The target was N-(5'-phosphoribosyl)anthranilate isomerase from Actinomycetes bacterium.

Target sequence: MLASEEFIIKICGITTEADALMCVSQGANAIGFVFAPSIRQMVPGEARDIVKRLPEDVTAVGVFRNEDKIRVIEIAEEVGLTAVQLHGLESVDEIAFLRDFIPTVIKALPAESGELGLFDHSHADFLLLDGENPGSGESHDWGPLGRNYLRTPIVAAGGLTPFNVGQVARSLPVRGVDVSTGVESGPGRKDPELVADFIRAARQGYAERLPSIGNYPQSEEDQ

Starting minibinder sequence: SDEERVERFLRILEKFLRRRLGGELAESIMEIIKRYPIDDVSEEELKELMEEVAAKLKGSVSEEKAEEIVDKLYEAIVEFKELLREENR

All structures and changes in binding described here came from prediction, and none was measured.

## Mutant 1: Phe16Ile

Phe16Ile, in the binder's first helix, gave a large predicted loss. In the parent, which was the starting design, Phe16 rested against the target's Asp100 and Phe101. Isoleucine kept the contact with Phe101 but no longer reached Asp100. Both side chains are hydrophobic, so the ring's broad, flat shape probably mattered more than hydrophobicity alone. Phe16 was retained.

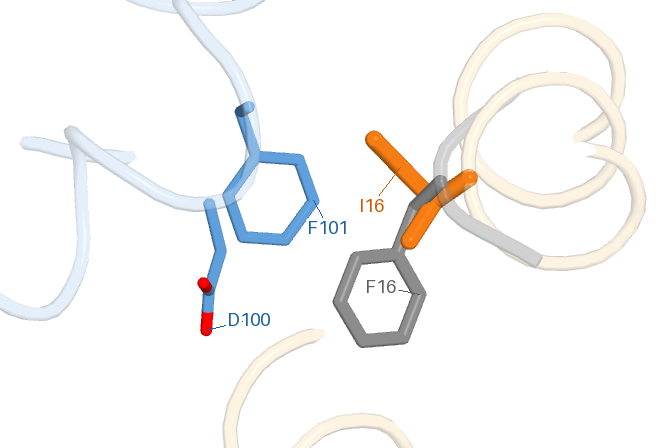
Phe16Ile is shown beside the target's Asp100 and Phe101, with the old side chain gray, the new one orange and target residues blue. Dashes in these pictures mark polar contacts in a single prediction; the description keeps to bonds found in a majority of the models.

## Mutant 2: Glu75Asp

With Glu75Asp, in the binder's fourth helix, predicted affinity fell sharply. Glu75 had formed a salt bridge with the target's Lys69 and lain against its Phe97. Aspartate, with the same charge but one methylene fewer, lost the bridge and only grazed Phe97. The binder's Lys72 also lost its contact with that ring. Reach seemed important here, and the parent was kept.

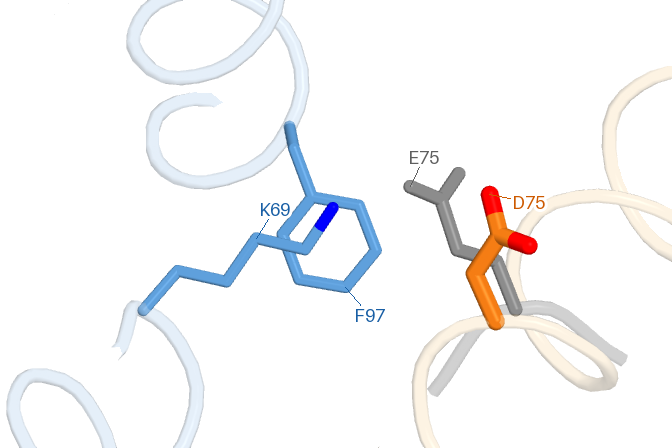
Glu75Asp is shown with the target's Lys69 and Phe97.

## Mutant 3: Ile12Phe

The Ile12Phe mutant ranked far lower than the parent and was dropped. Ile12, in the first helix, had nestled among the target's Ile73, Glu77 and Phe101. The mutant could not be placed reliably on the target, so its contacts were unknown. A rigid ring may have been too bulky for a space that isoleucine already filled.

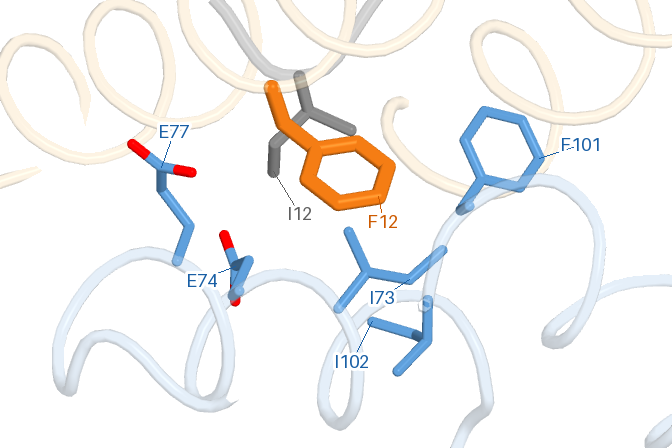
Ile12Phe is shown among the target's Ile73, Glu74, Glu77, Phe101 and Ile102.

## Mutant 4: Phe9Tyr + Lys72Arg + Glu75Ile

Phe9Tyr + Lys72Arg + Glu75Ile was expected to be a much weaker binder and was set aside. In the parent, Phe9 touched the target's Ile70, Lys72 paired with its Asp100 beside Phe97, and Glu75 paired with its Lys69. The substitutions added a hydroxyl near a hydrophobic contact, enlarged a positive group and removed a negative one. No dependable model of the complex emerged, and none of them could be blamed individually.

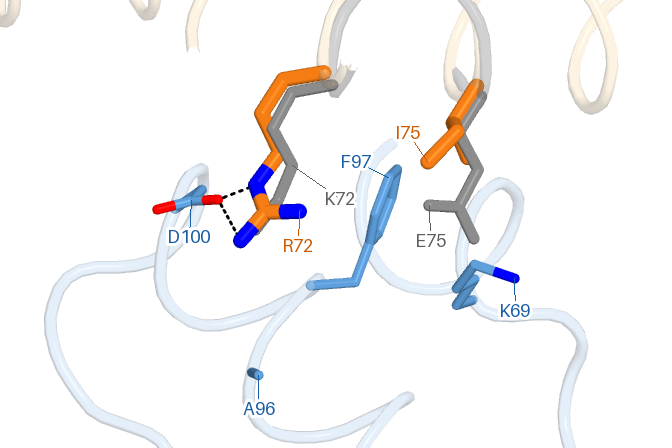
Lys72Arg and Glu75Ile are shown with the target's Lys69, Ala96, Phe97 and Asp100.

## Mutant 5: Arg19Thr

Arg19Thr left predicted affinity about where it was. Arg19, in the first helix, had hydrogen-bonded to the backbone of the target's Asp100, but it also sat near the like charge of the target's Arg99. Threonine made no consistent contact. Losing a favorable and an unfavorable interaction together may have balanced out, or both may have been minor. The parent kept its arginine.

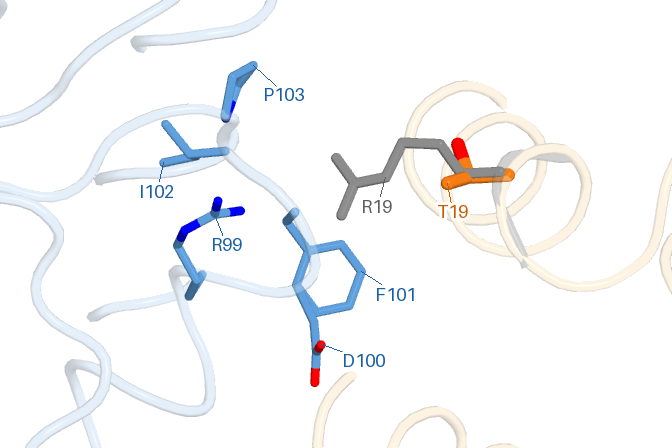
Arg19Thr is shown near the target's stretch from Arg99 to Pro103.

## Mutant 6: Arg8Glu

Arg8Glu was predicted to bind more weakly. Arg8, in the first helix, had lain against the target's Glu77 and Glu78, whereas glutamate merely brushed those residues and Glu74. The binder's Ile12 and Lys15 gained packing contacts with Glu74 and Glu77, respectively, but its Arg11 lost a salt bridge to Glu77. Another negative charge was probably unwelcome on this acidic surface, and the substitution was discarded.

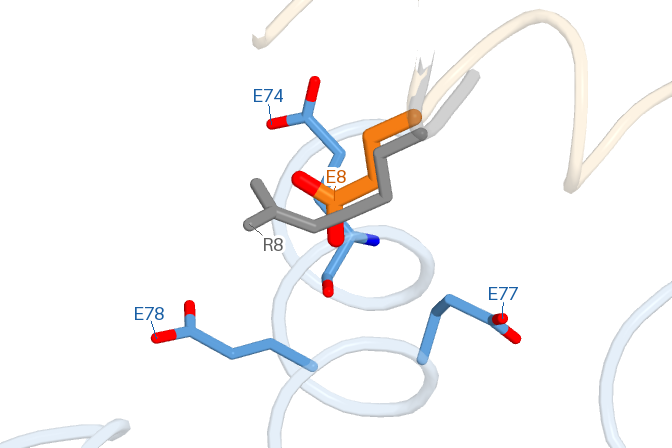
Arg8Glu is shown facing the target's Glu74, Glu77 and Glu78.

## Mutant 7: Arg8Leu

The Arg8Leu mutant ranked about level with the parent and did not replace it. Leucine lay against the target's Glu74 and Glu77, where arginine had touched Glu77 and Glu78. The binder's Ile12 and Lys15 gained the same contacts as in the previous mutant, and this time Arg11 kept its salt bridge. Position 8 apparently did not need a positive charge, even among glutamates.

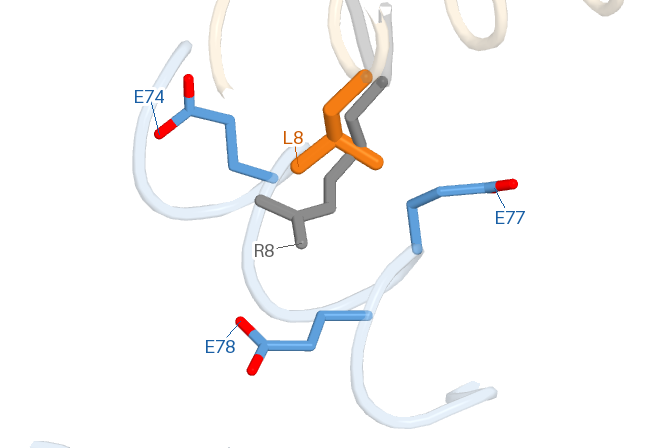
Arg8Leu is shown alongside the target's Glu74, Glu77 and Glu78.

## Mutant 8: Arg8Phe + Arg19Tyr + Glu79Tyr

Arg8Phe + Arg19Tyr + Glu79Tyr brought a large predicted loss, so the parent stayed. Aromatic rings replaced both arginines and the fourth helix's Glu79, which had sat against the target's Lys69 and Ile70, near the like charge of Asp68. The mutant's position on the target was uncertain. Since positions 8 and 19 had each tolerated an uncharged residue, ring bulk or the change at 79 was a plausible cause, though neither was isolated.

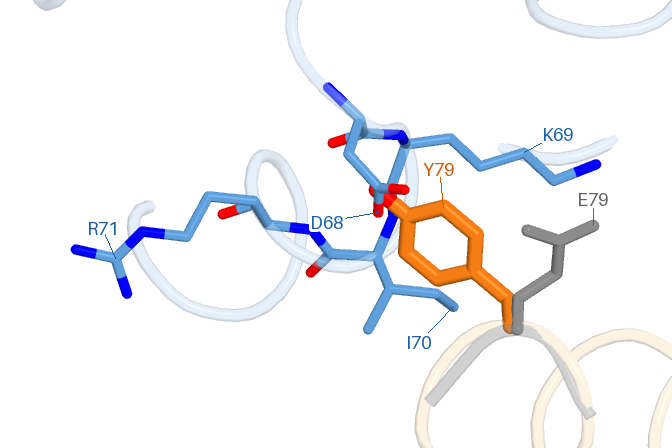
Glu79Tyr is shown with the target's Asp68, Lys69, Ile70 and Arg71, with the mutant laid onto the parent's pose.

## Mutant 9: Phe9Ile + Lys15Arg + Phe80Ile

Predicted affinity fell steeply with Phe9Ile + Lys15Arg + Phe80Ile, and the mutant was dropped. The parent's Phe9 and Phe80 had met the target's Ile70 from the first and fourth helices, while Lys15 formed a salt bridge with its Glu77. No trustworthy arrangement was found for the mutant. Shrinking both rings could have exposed Ile70 or loosened the binder's own core, but an effect of Lys15Arg could not be excluded.

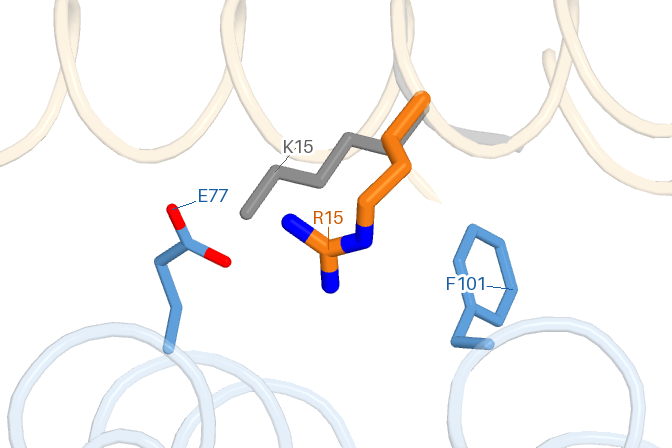
Lys15Arg is shown near the target's Glu77 and Phe101, with the mutant superimposed on the parent's pose.

## Mutant 10: Arg5Lys

Arg5Lys was expected to be a far weaker binder. Arg5, early in the first helix, had formed a salt bridge with the target's Glu74 despite lying near its Arg71. Lysine held no lasting contact, although the binder's Arg8 and Ile12 now touched Glu74. Arginine's longer reach and broad, hydrogen-bonding guanidinium group probably achieved what charge alone could not. Arg5 stayed.

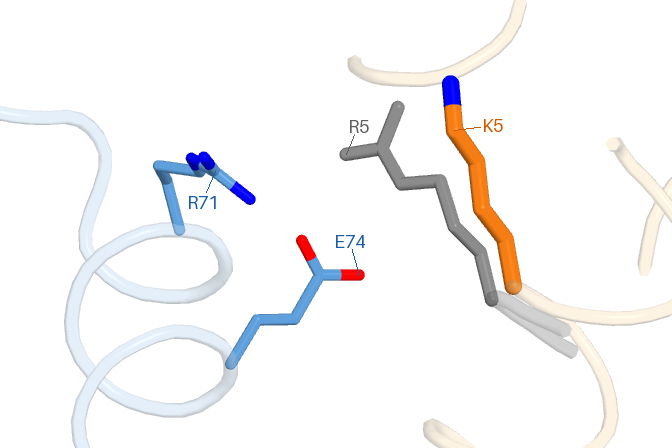
Arg5Lys is shown with the target's Arg71 and Glu74.

## Mutant 11: Ile12Met + Arg19Phe + Leu83Tyr

Ile12Met + Arg19Phe + Leu83Tyr ranked far lower and was not carried forward. Besides altering positions 12 and 19, it replaced Leu83, which had fitted against the target's Asp68, Ile70 and Arg71 from the fourth helix. The modelled complex was too uncertain to show new contacts. Flexible methionine or bulky tyrosine may have spoiled a close fit, but the three effects could not be separated.

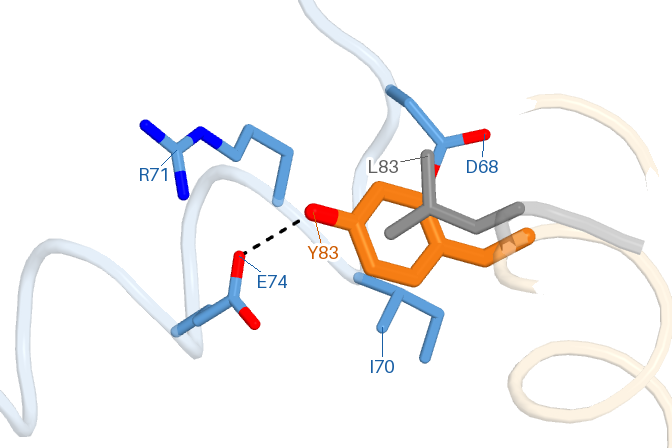
Leu83Tyr is shown beside the target's Asp68, Ile70, Arg71 and Glu74.

## Mutant 12: Arg8Thr

Arg8Thr gave a predicted gain and became the new parent. Threonine kept arginine's contact with the target's Glu77 and gave up the one with Glu78, so the contacts alone did not explain the gain. A small, uncharged, polar side chain may have suited this spot, avoiding both glutamate's repulsion and the cost of immobilizing a long arginine.

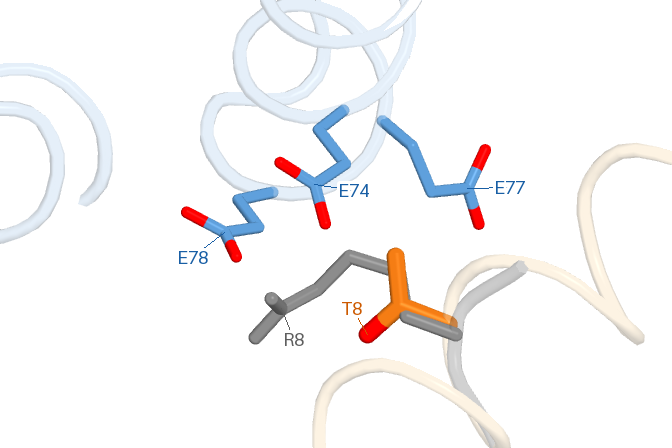
Arg8Thr is shown next to the target's Glu74, Glu77 and Glu78.

## Mutant 13: Arg5Lys

Arg5Lys, now made in the Thr8 parent, was again predicted to bind much more weakly. Lysine lost the salt bridge to the target's Glu74 while staying near the like charge of its Arg71. The binder's Phe80 also left the target's Ile70, and the binder's Arg19 and Glu87 approached like charges on the target's Arg99 and Glu74, respectively. Losses in both backgrounds suggested that Arg5 helped seat the whole interface, and it was retained.

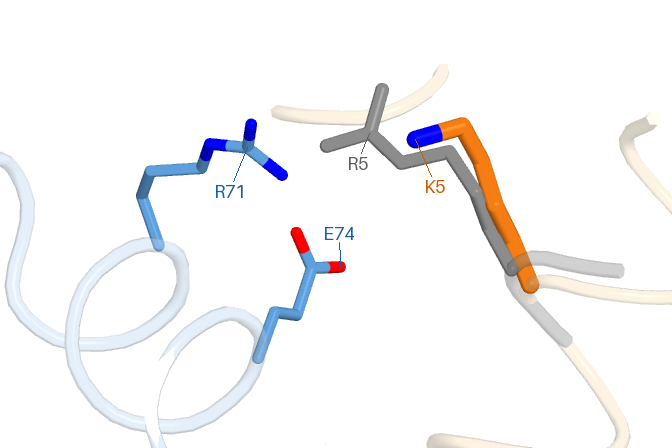
Arg5Lys is shown near the target's Arg71 and Glu74.

## Mutant 14: Arg5Ile + Glu75Met + Phe80Met

For Arg5Ile + Glu75Met + Phe80Met, the predicted loss was large, and the parent remained. The substitutions removed the binder's charged partners for the target's Glu74 and Lys69, along with a ring that touched its Ile70. The mutant could not be positioned with confidence. Losing Arg5 was a likely contributor, given the lysine results, but the other changes may also have mattered.

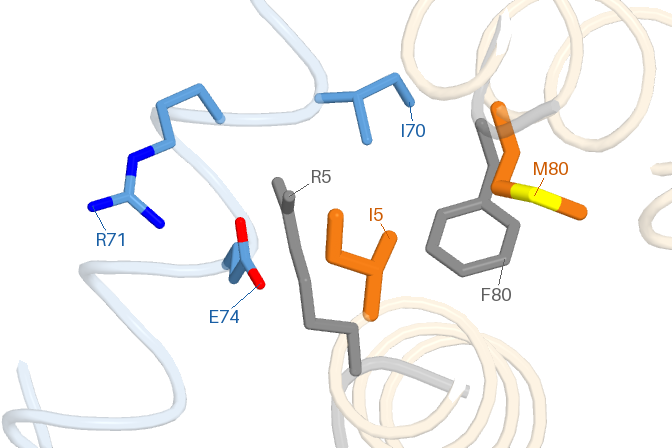
Arg5Ile and Phe80Met are shown with the target's Ile70, Arg71 and Glu74.

## Mutant 15: Glu75Arg

Glu75Arg made little difference to predicted affinity and was not adopted. Arginine kept the contact with the target's Phe97 and traded the salt bridge with Lys69 for one with Asp93, though it remained near Lys69's positive charge. The binder's Glu79 took up a bridge with Lys69, while its Phe80 lost contact with the target's Ile70. Set beside the aspartate result, this suggested that either charge could serve if the side chain reached Phe97 and a partner.

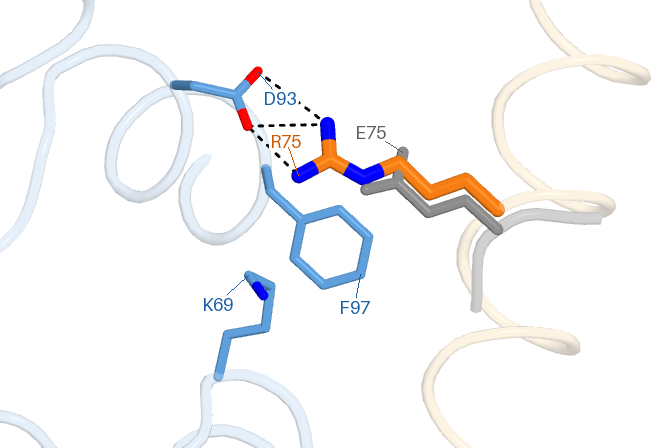
Glu75Arg is shown with the target's Lys69, Asp93 and Phe97.

## Mutant 16: Lys72Thr + Glu75Arg + Glu79Gly

With Lys72Thr + Glu75Arg + Glu79Gly, predicted affinity rose substantially, and all three substitutions were kept. Lys72 had formed a salt bridge with the target's Asp100 and touched its Phe97 and Phe101. Threonine hydrogen-bonded to Asp100 instead and stayed against Phe101. Arg75 again paired with the target's Asp93 and lay on Phe97, now without close approach to Lys69. Gly79 only skimmed the target's Ile70, but it removed a negative charge from beside Asp68.

Because Glu75Arg alone had been neutral, the gain apparently required at least one of its companions. The smaller side chains may have let the fourth helix settle more closely, though their separate effects were untested.

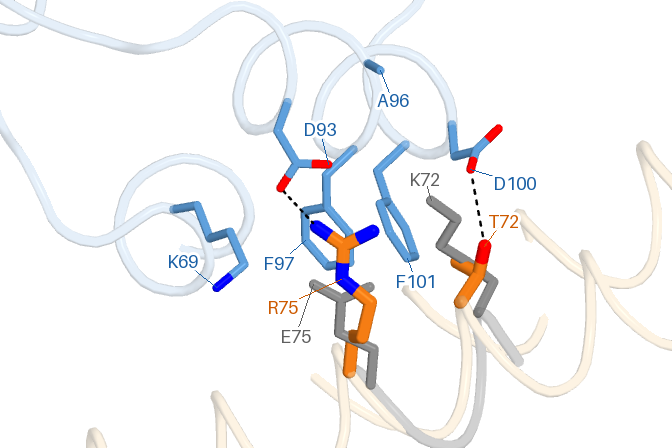
Lys72Thr and Glu75Arg are shown with the target's Lys69, Asp93, Ala96, Phe97, Asp100 and Phe101.

## What the predictions favored

The best design was Arg8Thr + Lys72Thr + Glu75Arg + Glu79Gly. It ranked far higher than the start, and its interface was predicted with confidence.

Final sequence: SDEERVETFLRILEKFLRRRLGGELAESIMEIIKRYPIDDVSEEELKELMEEVAAKLKGSVSEEKAEEIVDTLYRAIVGFKELLREENR

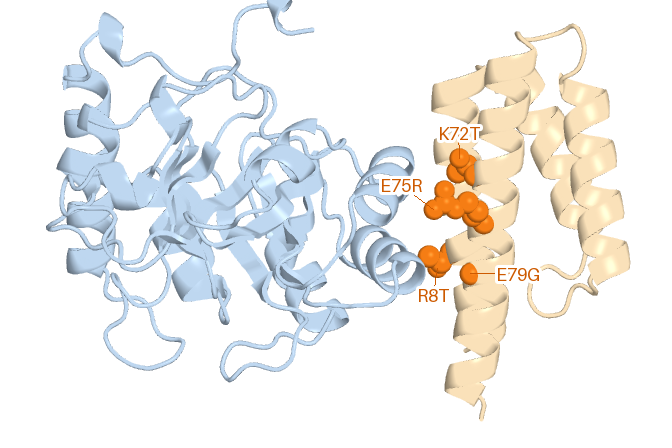
The whole final complex is shown with the target pale blue, the binder pale orange and the side chains that differ from the start as orange spheres.

The predictions favored a binder whose first and fourth helices covered a largely helical hydrophobic patch and paired with the acidic residues around it. The binder's Ile12 met the target's Ile73 and Phe101, Phe16 also met Phe101, Ala76 met Phe97, and Phe80 and Leu83 met Ile70. Single substitutions supported a compact aliphatic side chain at 12 and an aromatic ring at 16. Positions 80 and 83 were changed only in combinations, so their needs were less certain.

Around that patch, the predictions favored arginine at binder position 5 for the target's Glu74, and a long, charged side chain at 75 that could lie across Phe97. The binder's Arg11 and Lys15 paired with Glu77, and its Arg20 with Asp100, although none was tested alone. Threonine was preferred at 8 and accompanied glycine at 79 and arginine at 75 when placed at 72, while Arg19 appeared dispensable.

The changes to avoid, by these predictions, were a negative charge at binder position 8, a bulky ring at 12, a smaller branched residue at 16, and shorter side chains at 5 or 75, even when they preserved the charge.